User: Here are a nanobody and its target, a Clr5 domain-containing protein from Xylariales, each numbered sequentially along its chain.

Target: MGKKSKKKDRKEGKGNEGQPSQSAKASPAIVRDWEEYFRVGDMQDWQRLMDDLGFDERFNSKTQCRKALKKVWVNIHDFLAAVKVGERPYRFRSEFELAEYTRSTHKIYPRKRLKKGSPLCSLLANILS

Starting nanobody: EVQLQASGGGLVQAGGSLRLSCAASGRTSDIYAMAWFRQAPGKEREFVTAIRWRSGYASYTDSVKGRFTISRDNAKNTVYLEMNSLKPEDTAVYYCATALRRRKLRYPDPSGYDYWGQGTQVTVSS

Structure prediction before any mutation:
């Protein structure tokens, strides 16, 4: 479902031929949405991210930003939906609460798609344990 | 104190295009975001799109995504709205607005915007 799962017809066909599992050709929608939001990830992009997360202080380096993100727990699907309309994203009180929410709603960001140095490396909860 | 002047409206056939401009003057150094709203007769004013002034990051209501593009020119203190593939449902008075502060801002909520332009009429005929 990380698709670009457009309006899919529910017509169920019998022939299952040509069902390629190699769906890596299309990035999941959440991955494309994040990349559109975060752009190239320069310092202005990081500063905008911190502003959207509700930080009032000025950040002067990506390292400072990553340090501050260690105690920020947001679901990326919900974060992006909130920023689209300029709302404050909901911030969970703990990584555990974020993980339980993420697991129960299936609003997952695929870790395989993480870029090195991305703020997502700090924001994603460990949902497997 | 920011004054906003919207212009560029007009009459166009369905499928056509228009480009709106909104020039900001006065104390513009504190602009956080600028937005376009529209109001059709008998309806509430509704959010169309917003752009973050510093970064240029844009957000759109679903009904205009892919058809409308907001941009800004910081040197001219102006935002633009390119409207393509226009539909009769896009007929409205279009208003630009500016927000000076993030804390009060929720894009669809007009009360979060500090200054408003006079509006420019867009009419799309079938």
């Amino acid at each position: 479902m990380g698709k670009k799962s457009k309006k899919k017809d529910r017509k169920e066909g019998k022939g299952n031929e040509g069902q390629p599992s190699q769906s890596a050709k299309a990035s999941p929608a959440i991955v494309r949405d994040w990349e559109e939001y975060f752009r190239v990830g320069d310092m202005q992009d990081w500063q905008r991210l911190m502003d959207d997360l509700g930080f009032d202080e000025r950040f002067n380096s990506k390292t400072q930003c990553r340090k501050a993100l260690k105690k920020v727990w947001v679901n990326i699907h919900d974060f992006l939906a909130a920023v689209k309309v300029g709302e404050r994203p909901y911030r969970f009180r703990s990584e555990f609460e974020l993980a339980e929410y993420t697991r129960s709603t299936h609003k997952i960001y695929p870790r395989k798609r993480l870029k090195k140095g991305s703020p997502l490396c700090s924001l994603l909860a460990n949902i497997l344990s | 104190e920011v004054q906003l002047q919207a212009s560029g409206g007009g009459l166009v056939q369905a499928g056509g295009s228009l480009r709106l401009s909104c020039a900001a003057s006065g104390r513009t150094s504190d602009i956080y975001a600028m937005a376009w709203f529209r109001q059709a007769p008998g309806k509430e004013r509704e959010f169309v799109t917003a752009i973050r002034w510093r970064s240029g990051y844009a957000s759109y209501t679903d009904s205009v995504k892919g058809r409308f593009t907001i941009s800004r020119d910081n040197a001219k203190n102006t935002v633009y709205l390119e409207m393509n593939s226009l539909k009769p449902e896009d007929t409205a008075v279009y208003y630009c607005a500016t927000a000076l502060r993030r804390r009060k801002l929720r894009y669809p909520d007009p009360s979060g915007y500090d200054y408003w332009g006079q509006g420019t009429q867009v009419t799309v005929s079938s």

How does the nanobody sit?

Advisor: All structures and outcomes here are computed, not measured. In the binder's CDR1, Tyr32 hydrogen-bonds to target Asp51. In CDR2, Arg52 forms salt bridges with target Asp51 and Asp52, Tyr57 rests against Tyr37 and Arg48, and Ser55 and Ser59 hydrogen-bond to Arg39 and Lys84, respectively. CDR3 residues Arg106, Tyr107 and Pro108 cover the target's stretch from Lys84 to Glu87. Binder Lys65 and Arg102 lie near like charges, target Lys84 and Arg88.

User: Can you tell me whether S59G improves or worsens binding?

Advisor: It is predicted to worsen it greatly. Ser59 hydrogen-bonds to the backbone of target Lys84, whereas the glycine mutant has no reliable placement on the target. Glycine lacks the hydroxyl and adds flexibility, and either could unsettle CDR2.

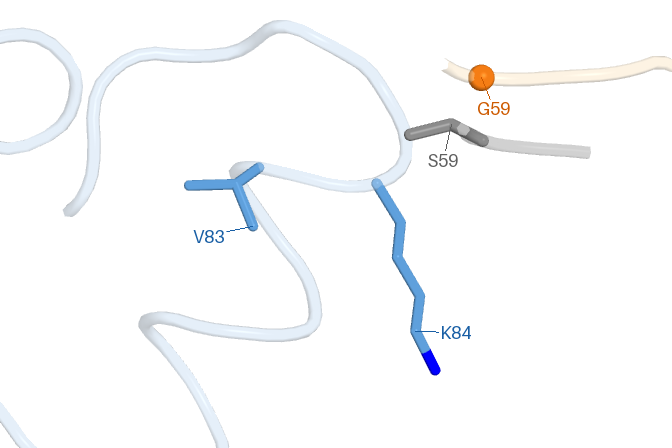
S59G beside target Val83 and Lys84, with the old side chain gray, the new one orange and target residues blue. The close-ups each come from a single predicted structure, whose polar contacts are dashed; a bond that most other predictions lack is treated as absent in the text.

User: Could R106N give the binder a tighter hold?

Advisor: No, a looser hold is predicted. Arg106 lies along target Glu87 and forms a salt bridge with it. Asparagine is shorter and uncharged, so it probably cannot replace that pairing, and how this mutant docks is uncertain.

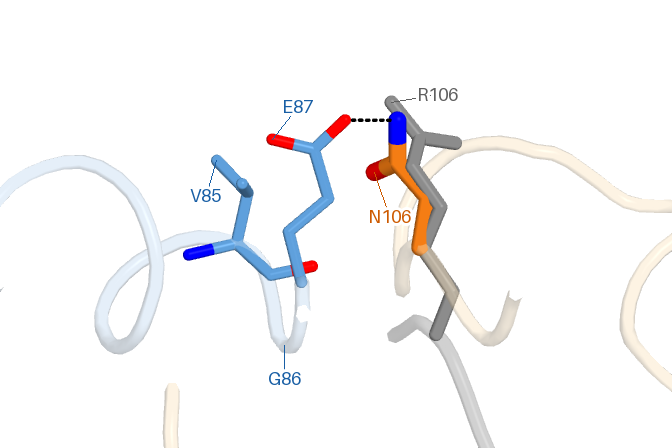
R106N with target Val85, Gly86 and Glu87.

User: Describe the predicted binding consequence of S55Y or two.

Advisor: Improvement. Position 55 keeps its backbone hydrogen bond to target Arg39, and the new ring settles against Gln44, Gln47 and Arg48. Their long side chains likely offer a surface that serine is too small to cover. Binder Arg102 also gains a salt bridge with target Asp56. This mutant becomes the parent sequence.

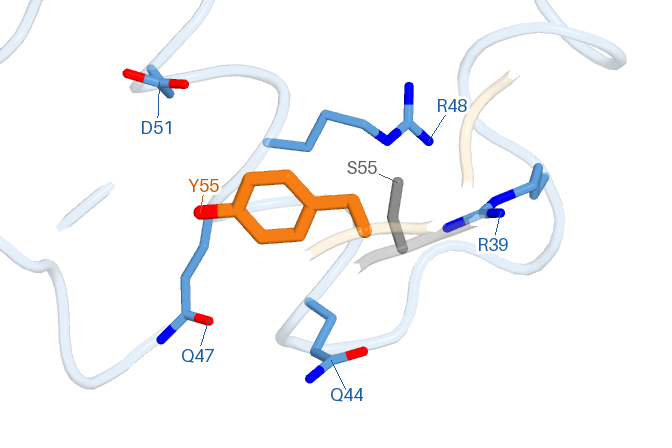
S55Y with target Arg39, Gln44, Gln47, Arg48 and Asp51.

User: Does Y57R/L105F improve or worsen binding?

Advisor: It worsens it sharply in the prediction. In the parent sequence, Tyr57 leans on target Tyr37 and Arg48, while CDR3's Leu105 only grazes Gly86 and Glu87. The mutant finds no convincing position. Trading a ring for a positive charge beside Arg48 is a plausible cause, but Phe105 may contribute.

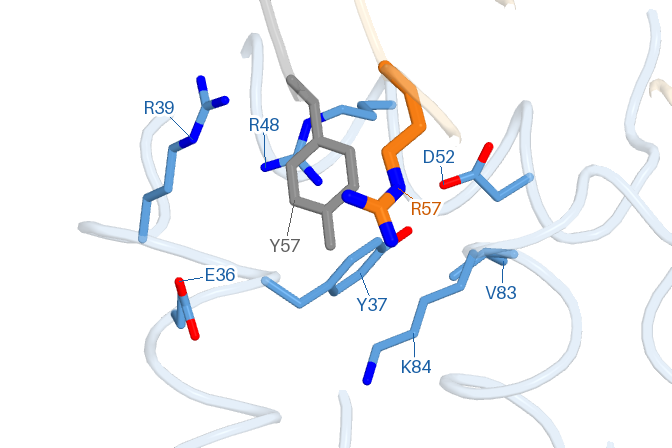
Y57R with target Glu36, Tyr37, Arg39, Arg48, Asp52, Val83 and Lys84.

User: Could G56K/S59Y tighten the hold?

Advisor: No, the modelled hold is much looser. CDR2's Gly56 brushes target Arg39, but lysine there makes no lasting contact. Tyr59 touches target Val85 and gives up serine's bond to the Lys84 backbone. The binder moves, gaining hydrogen bonds to target Asp52 and Arg39 but losing the salt bridge from its Arg52 to Asp51 and the contact of its Tyr57 with Tyr37. Either replacement could be responsible.

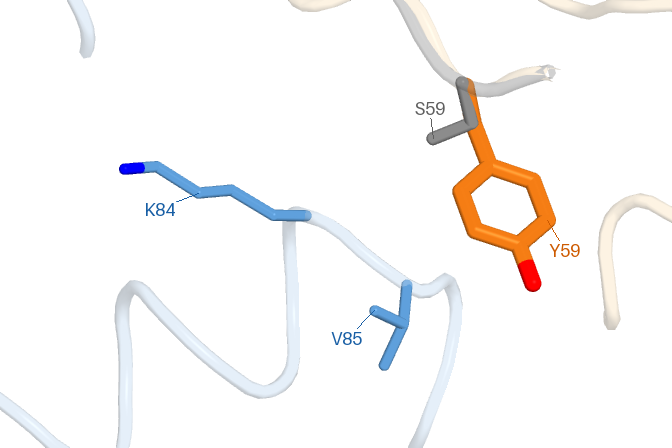
S59Y with target Lys84 and Val85, the old binder superimposed on the new pose.

User: In brief, what is the expected binding consequence of Y107F?

Advisor: Steep decline. Phenylalanine keeps the backbone hydrogen bond with target Val85 and still lies against Val85 and Gly86, but loses tyrosine's contact with Lys84. Binder Tyr55 newly touches target Asp51. Since only a hydroxyl is removed, that group appears important, though the contacts hardly explain so large a drop.

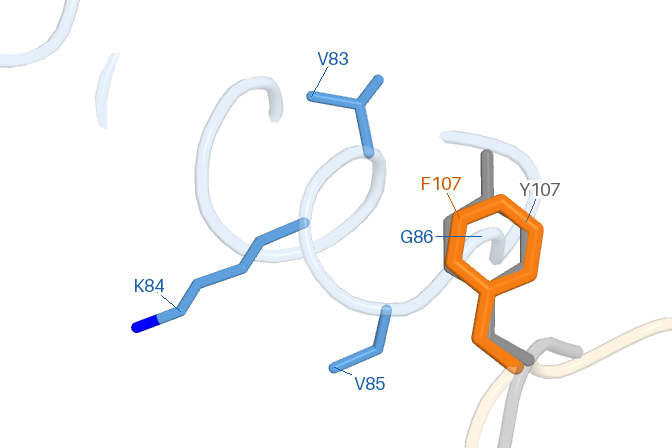
Y107F with target Val83, Lys84, Val85 and Gly86.

User: Can you tell me whether L105D helps or hurts binding?

Advisor: It is predicted to hurt badly. Leu105 only skims target Gly86 and Glu87, yet with aspartate no dependable arrangement emerges. A negative charge near Glu87 may be repelled, or leucine may help shape CDR3.

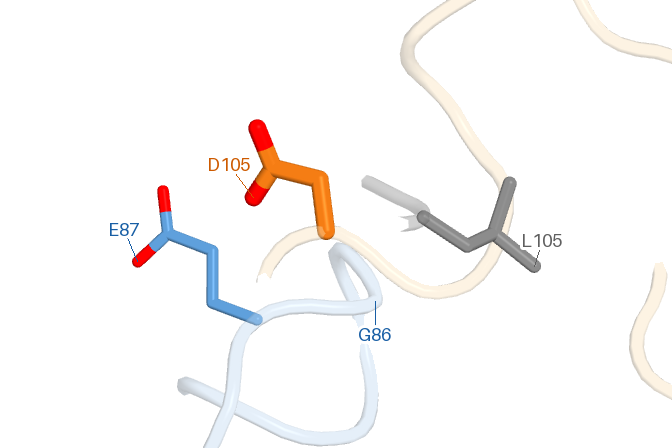
L105D with target Gly86 and Glu87.

User: Could R106Q give a firmer grip?

Advisor: No, the computed grip is weaker. Glutamine still lies along target Glu87 but cannot form arginine's salt bridge, and a new contact between binder Tyr55 and target Asp51 does not compensate. Together with the asparagine mutant, this suggests that the positive charge matters.

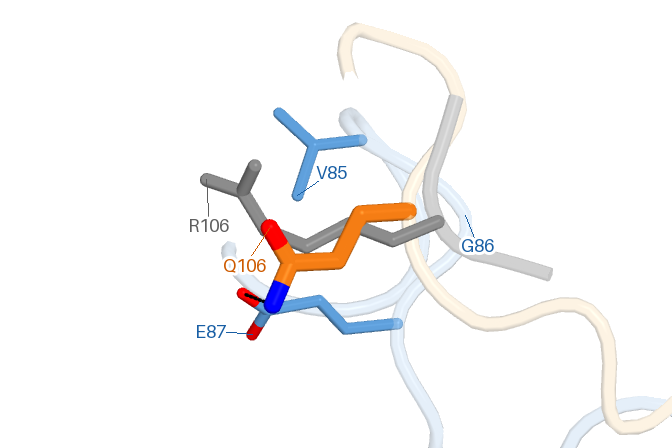
R106Q with target Val85, Gly86 and Glu87.

User: Sum up the predicted effect of Y57F/L105G on binding.

Advisor: Large decline. The ring at 57 leaves target Tyr37 for Gln44 and Gln47, staying against Arg48, and Gly105 just brushes Glu87. In this altered pose, binder Arg54 and Tyr55 bond to the backbone of target Asp56 and Phe59, while Ser59 loses its bond to Lys84. The missing hydroxyl or a floppier CDR3 could each explain the slide.

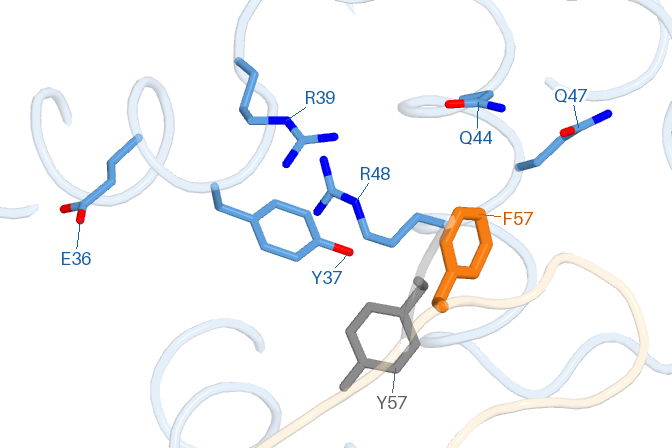
Y57F with target Glu36, Tyr37, Arg39, Gln44, Gln47 and Arg48.

User: Does Y57W/L100V improve or worsen binding?

Advisor: It improves it, according to the prediction. Tryptophan keeps tyrosine's contacts with target Tyr37 and Arg48 and also reaches Arg39 and Val83. Framework Asp62 gains a salt bridge with target Lys84. Neither leucine nor valine at CDR3 position 100 touches the target consistently. The broader ring is a plausible explanation, but an indirect effect of Val100 cannot be excluded. Both replacements join Tyr55 in the parent sequence.

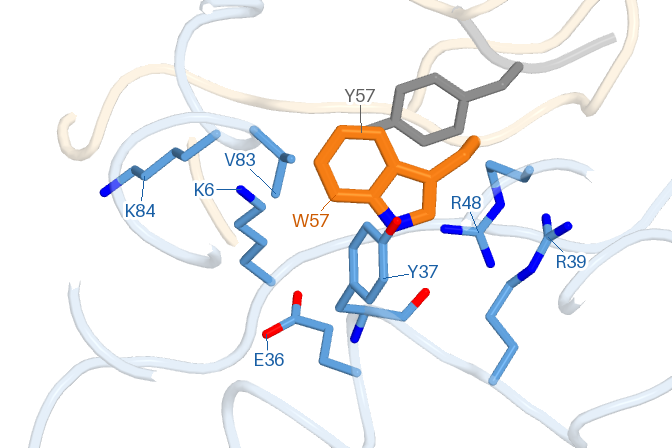
Y57W with target Lys6, Glu36, Tyr37, Arg39, Arg48, Val83 and Lys84.

User: Could G56I tighten the hold?

Advisor: No, a far looser hold is expected. Gly56 makes only glancing contact with target Arg39, and the isoleucine mutant has no trustworthy placement. Glycine may permit a backbone shape or close approach that larger residues prevent, which would also fit the Lys56 mutant.

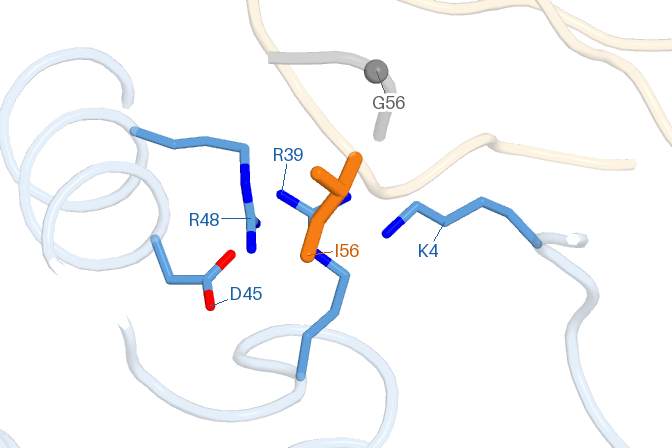
G56I with target Lys4, Arg39, Asp45 and Arg48, the mutant overlaid on the parent's pose.

User: Briefly, what is the predicted binding consequence of Y55S/W57R?

Advisor: Severe decline. This removes both rings that flank target Arg48, Tyr55 on the Gln44 and Gln47 side and Trp57 on the Tyr37 and Val83 side, and no clear docking remains. The starting design docks with Ser55, so suspicion falls on Arg57 near the target's arginines, though its effect is not isolated.

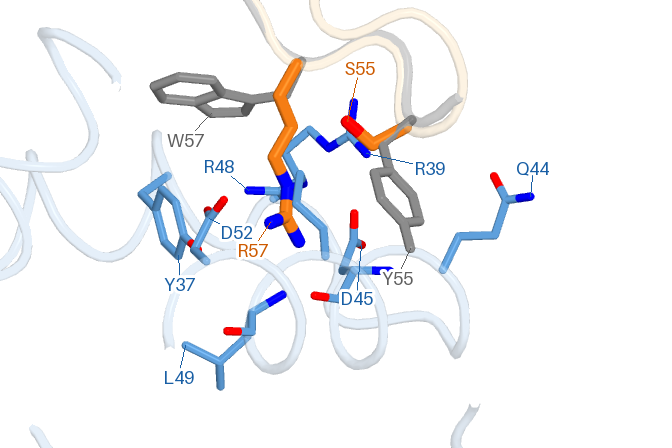
Y55S/W57R with target Tyr37, Arg39, Gln44, Asp45, Arg48, Leu49 and Asp52, the mutant overlaid on the parent's pose.

User: Is binding better or worse with R54K/Y55F?

Advisor: Worse, as modelled. CDR2's Arg54 sits near the like charge of target Arg58, whereas Lys54 hydrogen-bonds to the backbone of target Asp56. Phe55 keeps contact with Gln47 but trades Arg39, Gln44 and Arg48 for Asp51 and Arg58. As the binder repositions, its Trp57 leaves target Tyr37 and Val83, and its Tyr32 loses the bond to Asp51. Those losses probably outweigh the gains, but neither replacement can be singled out.

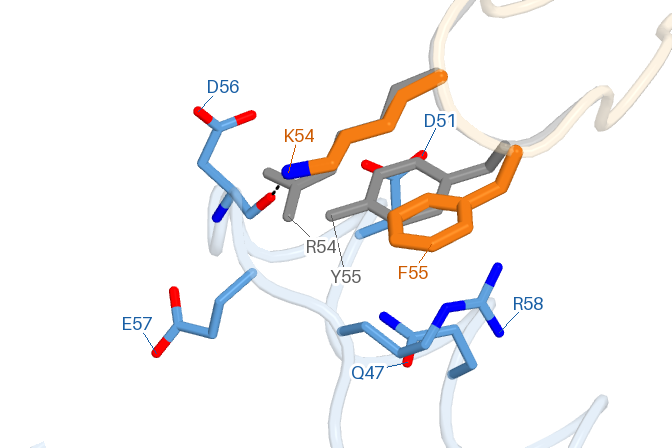
R54K/Y55F with target Gln47, Asp51, Asp56, Glu57 and Arg58, the old binder superimposed on the new pose.

User: Could R102E/Y107R give a tighter hold?

Advisor: No, the predicted hold is far looser. In the parent sequence, Arg102 is near target Arg88 but forms a salt bridge with Asp51, while Tyr107 covers Lys84, Val85 and Gly86. The mutant settles nowhere convincingly. Glutamate could suit Arg88 yet repel Asp51, and Arg107 would replace a ring with a positive charge near Lys84, so both may be costly.

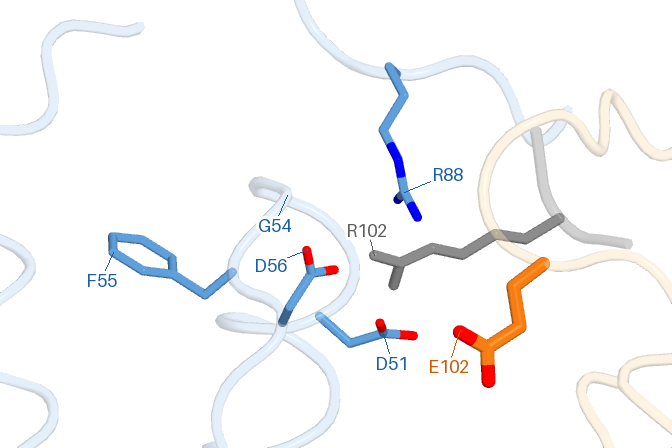
R102E with target Asp51, Gly54, Phe55, Asp56 and Arg88, the mutant overlaid on the parent's pose.

User: Describe the expected binding consequence of W57F/L105F.

Advisor: Major decline. Phe57 keeps contact with target Arg48 but abandons Tyr37, Arg39 and Val83 for Gln44 and Gln47. Phe105, like leucine, only grazes Gly86. The binder slides, and its Tyr55 loses the backbone bond to target Arg39. The other Phe57 mutant moves similarly, hinting that this ring anchors poorly, although both also change position 105.

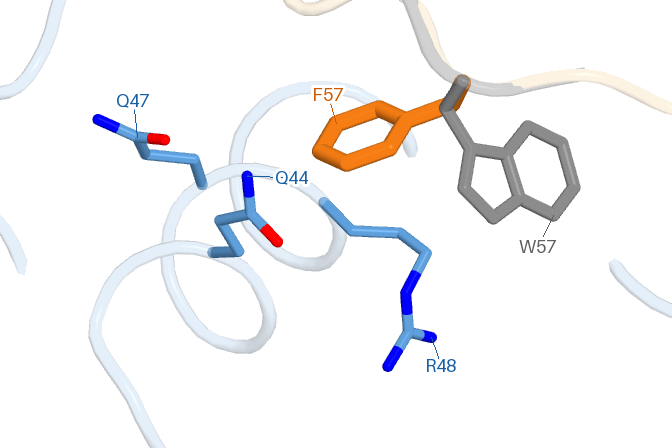
W57F with target Gln44, Gln47 and Arg48, the old binder superimposed on the new pose.

User: Which design comes out best overall?

Advisor: The one carrying S55Y/Y57W/L100V. It is predicted to bind far better than the starting design, with moderate confidence in the interface.

Its sequence: EVQLQASGGGLVQAGGSLRLSCAASGRTSDIYAMAWFRQAPGKEREFVTAIRWRYGWASYTDSVKGRFTISRDNAKNTVYLEMNSLKPEDTAVYYCATAVRRRKLRYPDPSGYDYWGQGTQVTVSS

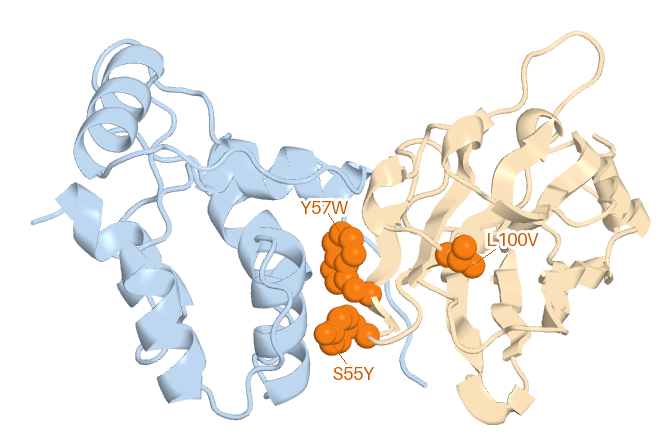
The whole final complex, with the target pale blue, the binder pale orange and side chains that differ from the start as orange spheres.

User: What does this target want from a binder?

Advisor: The predictions favor large aromatics with a polar group on either side of target Arg48: Tyr55 against Gln44 and Gln47, and Trp57, which arrives together with Val100, against Tyr37, Arg39 and Val83. They favor a small Gly56 between the rings and Ser59 bonding to the target's Lys84 backbone. In CDR3, they favor a positive Arg106 for target Glu87, Tyr107 with its hydroxyl along Lys84 to Gly86, and keeping Leu105 despite its light contact. Binder Tyr32, Arg52 and Arg102 meet the acidic patch at target Asp51 and Asp52, while Asp62 pairs with Lys84.

The predictions disfavor glycine at 59, bulk at 56, aspartate at 105, neutral amides at 106 and phenylalanine at 107. Arginine or phenylalanine at 57, phenylalanine at 55 and glutamate at 102 also look unfavorable, though each appears only alongside another replacement.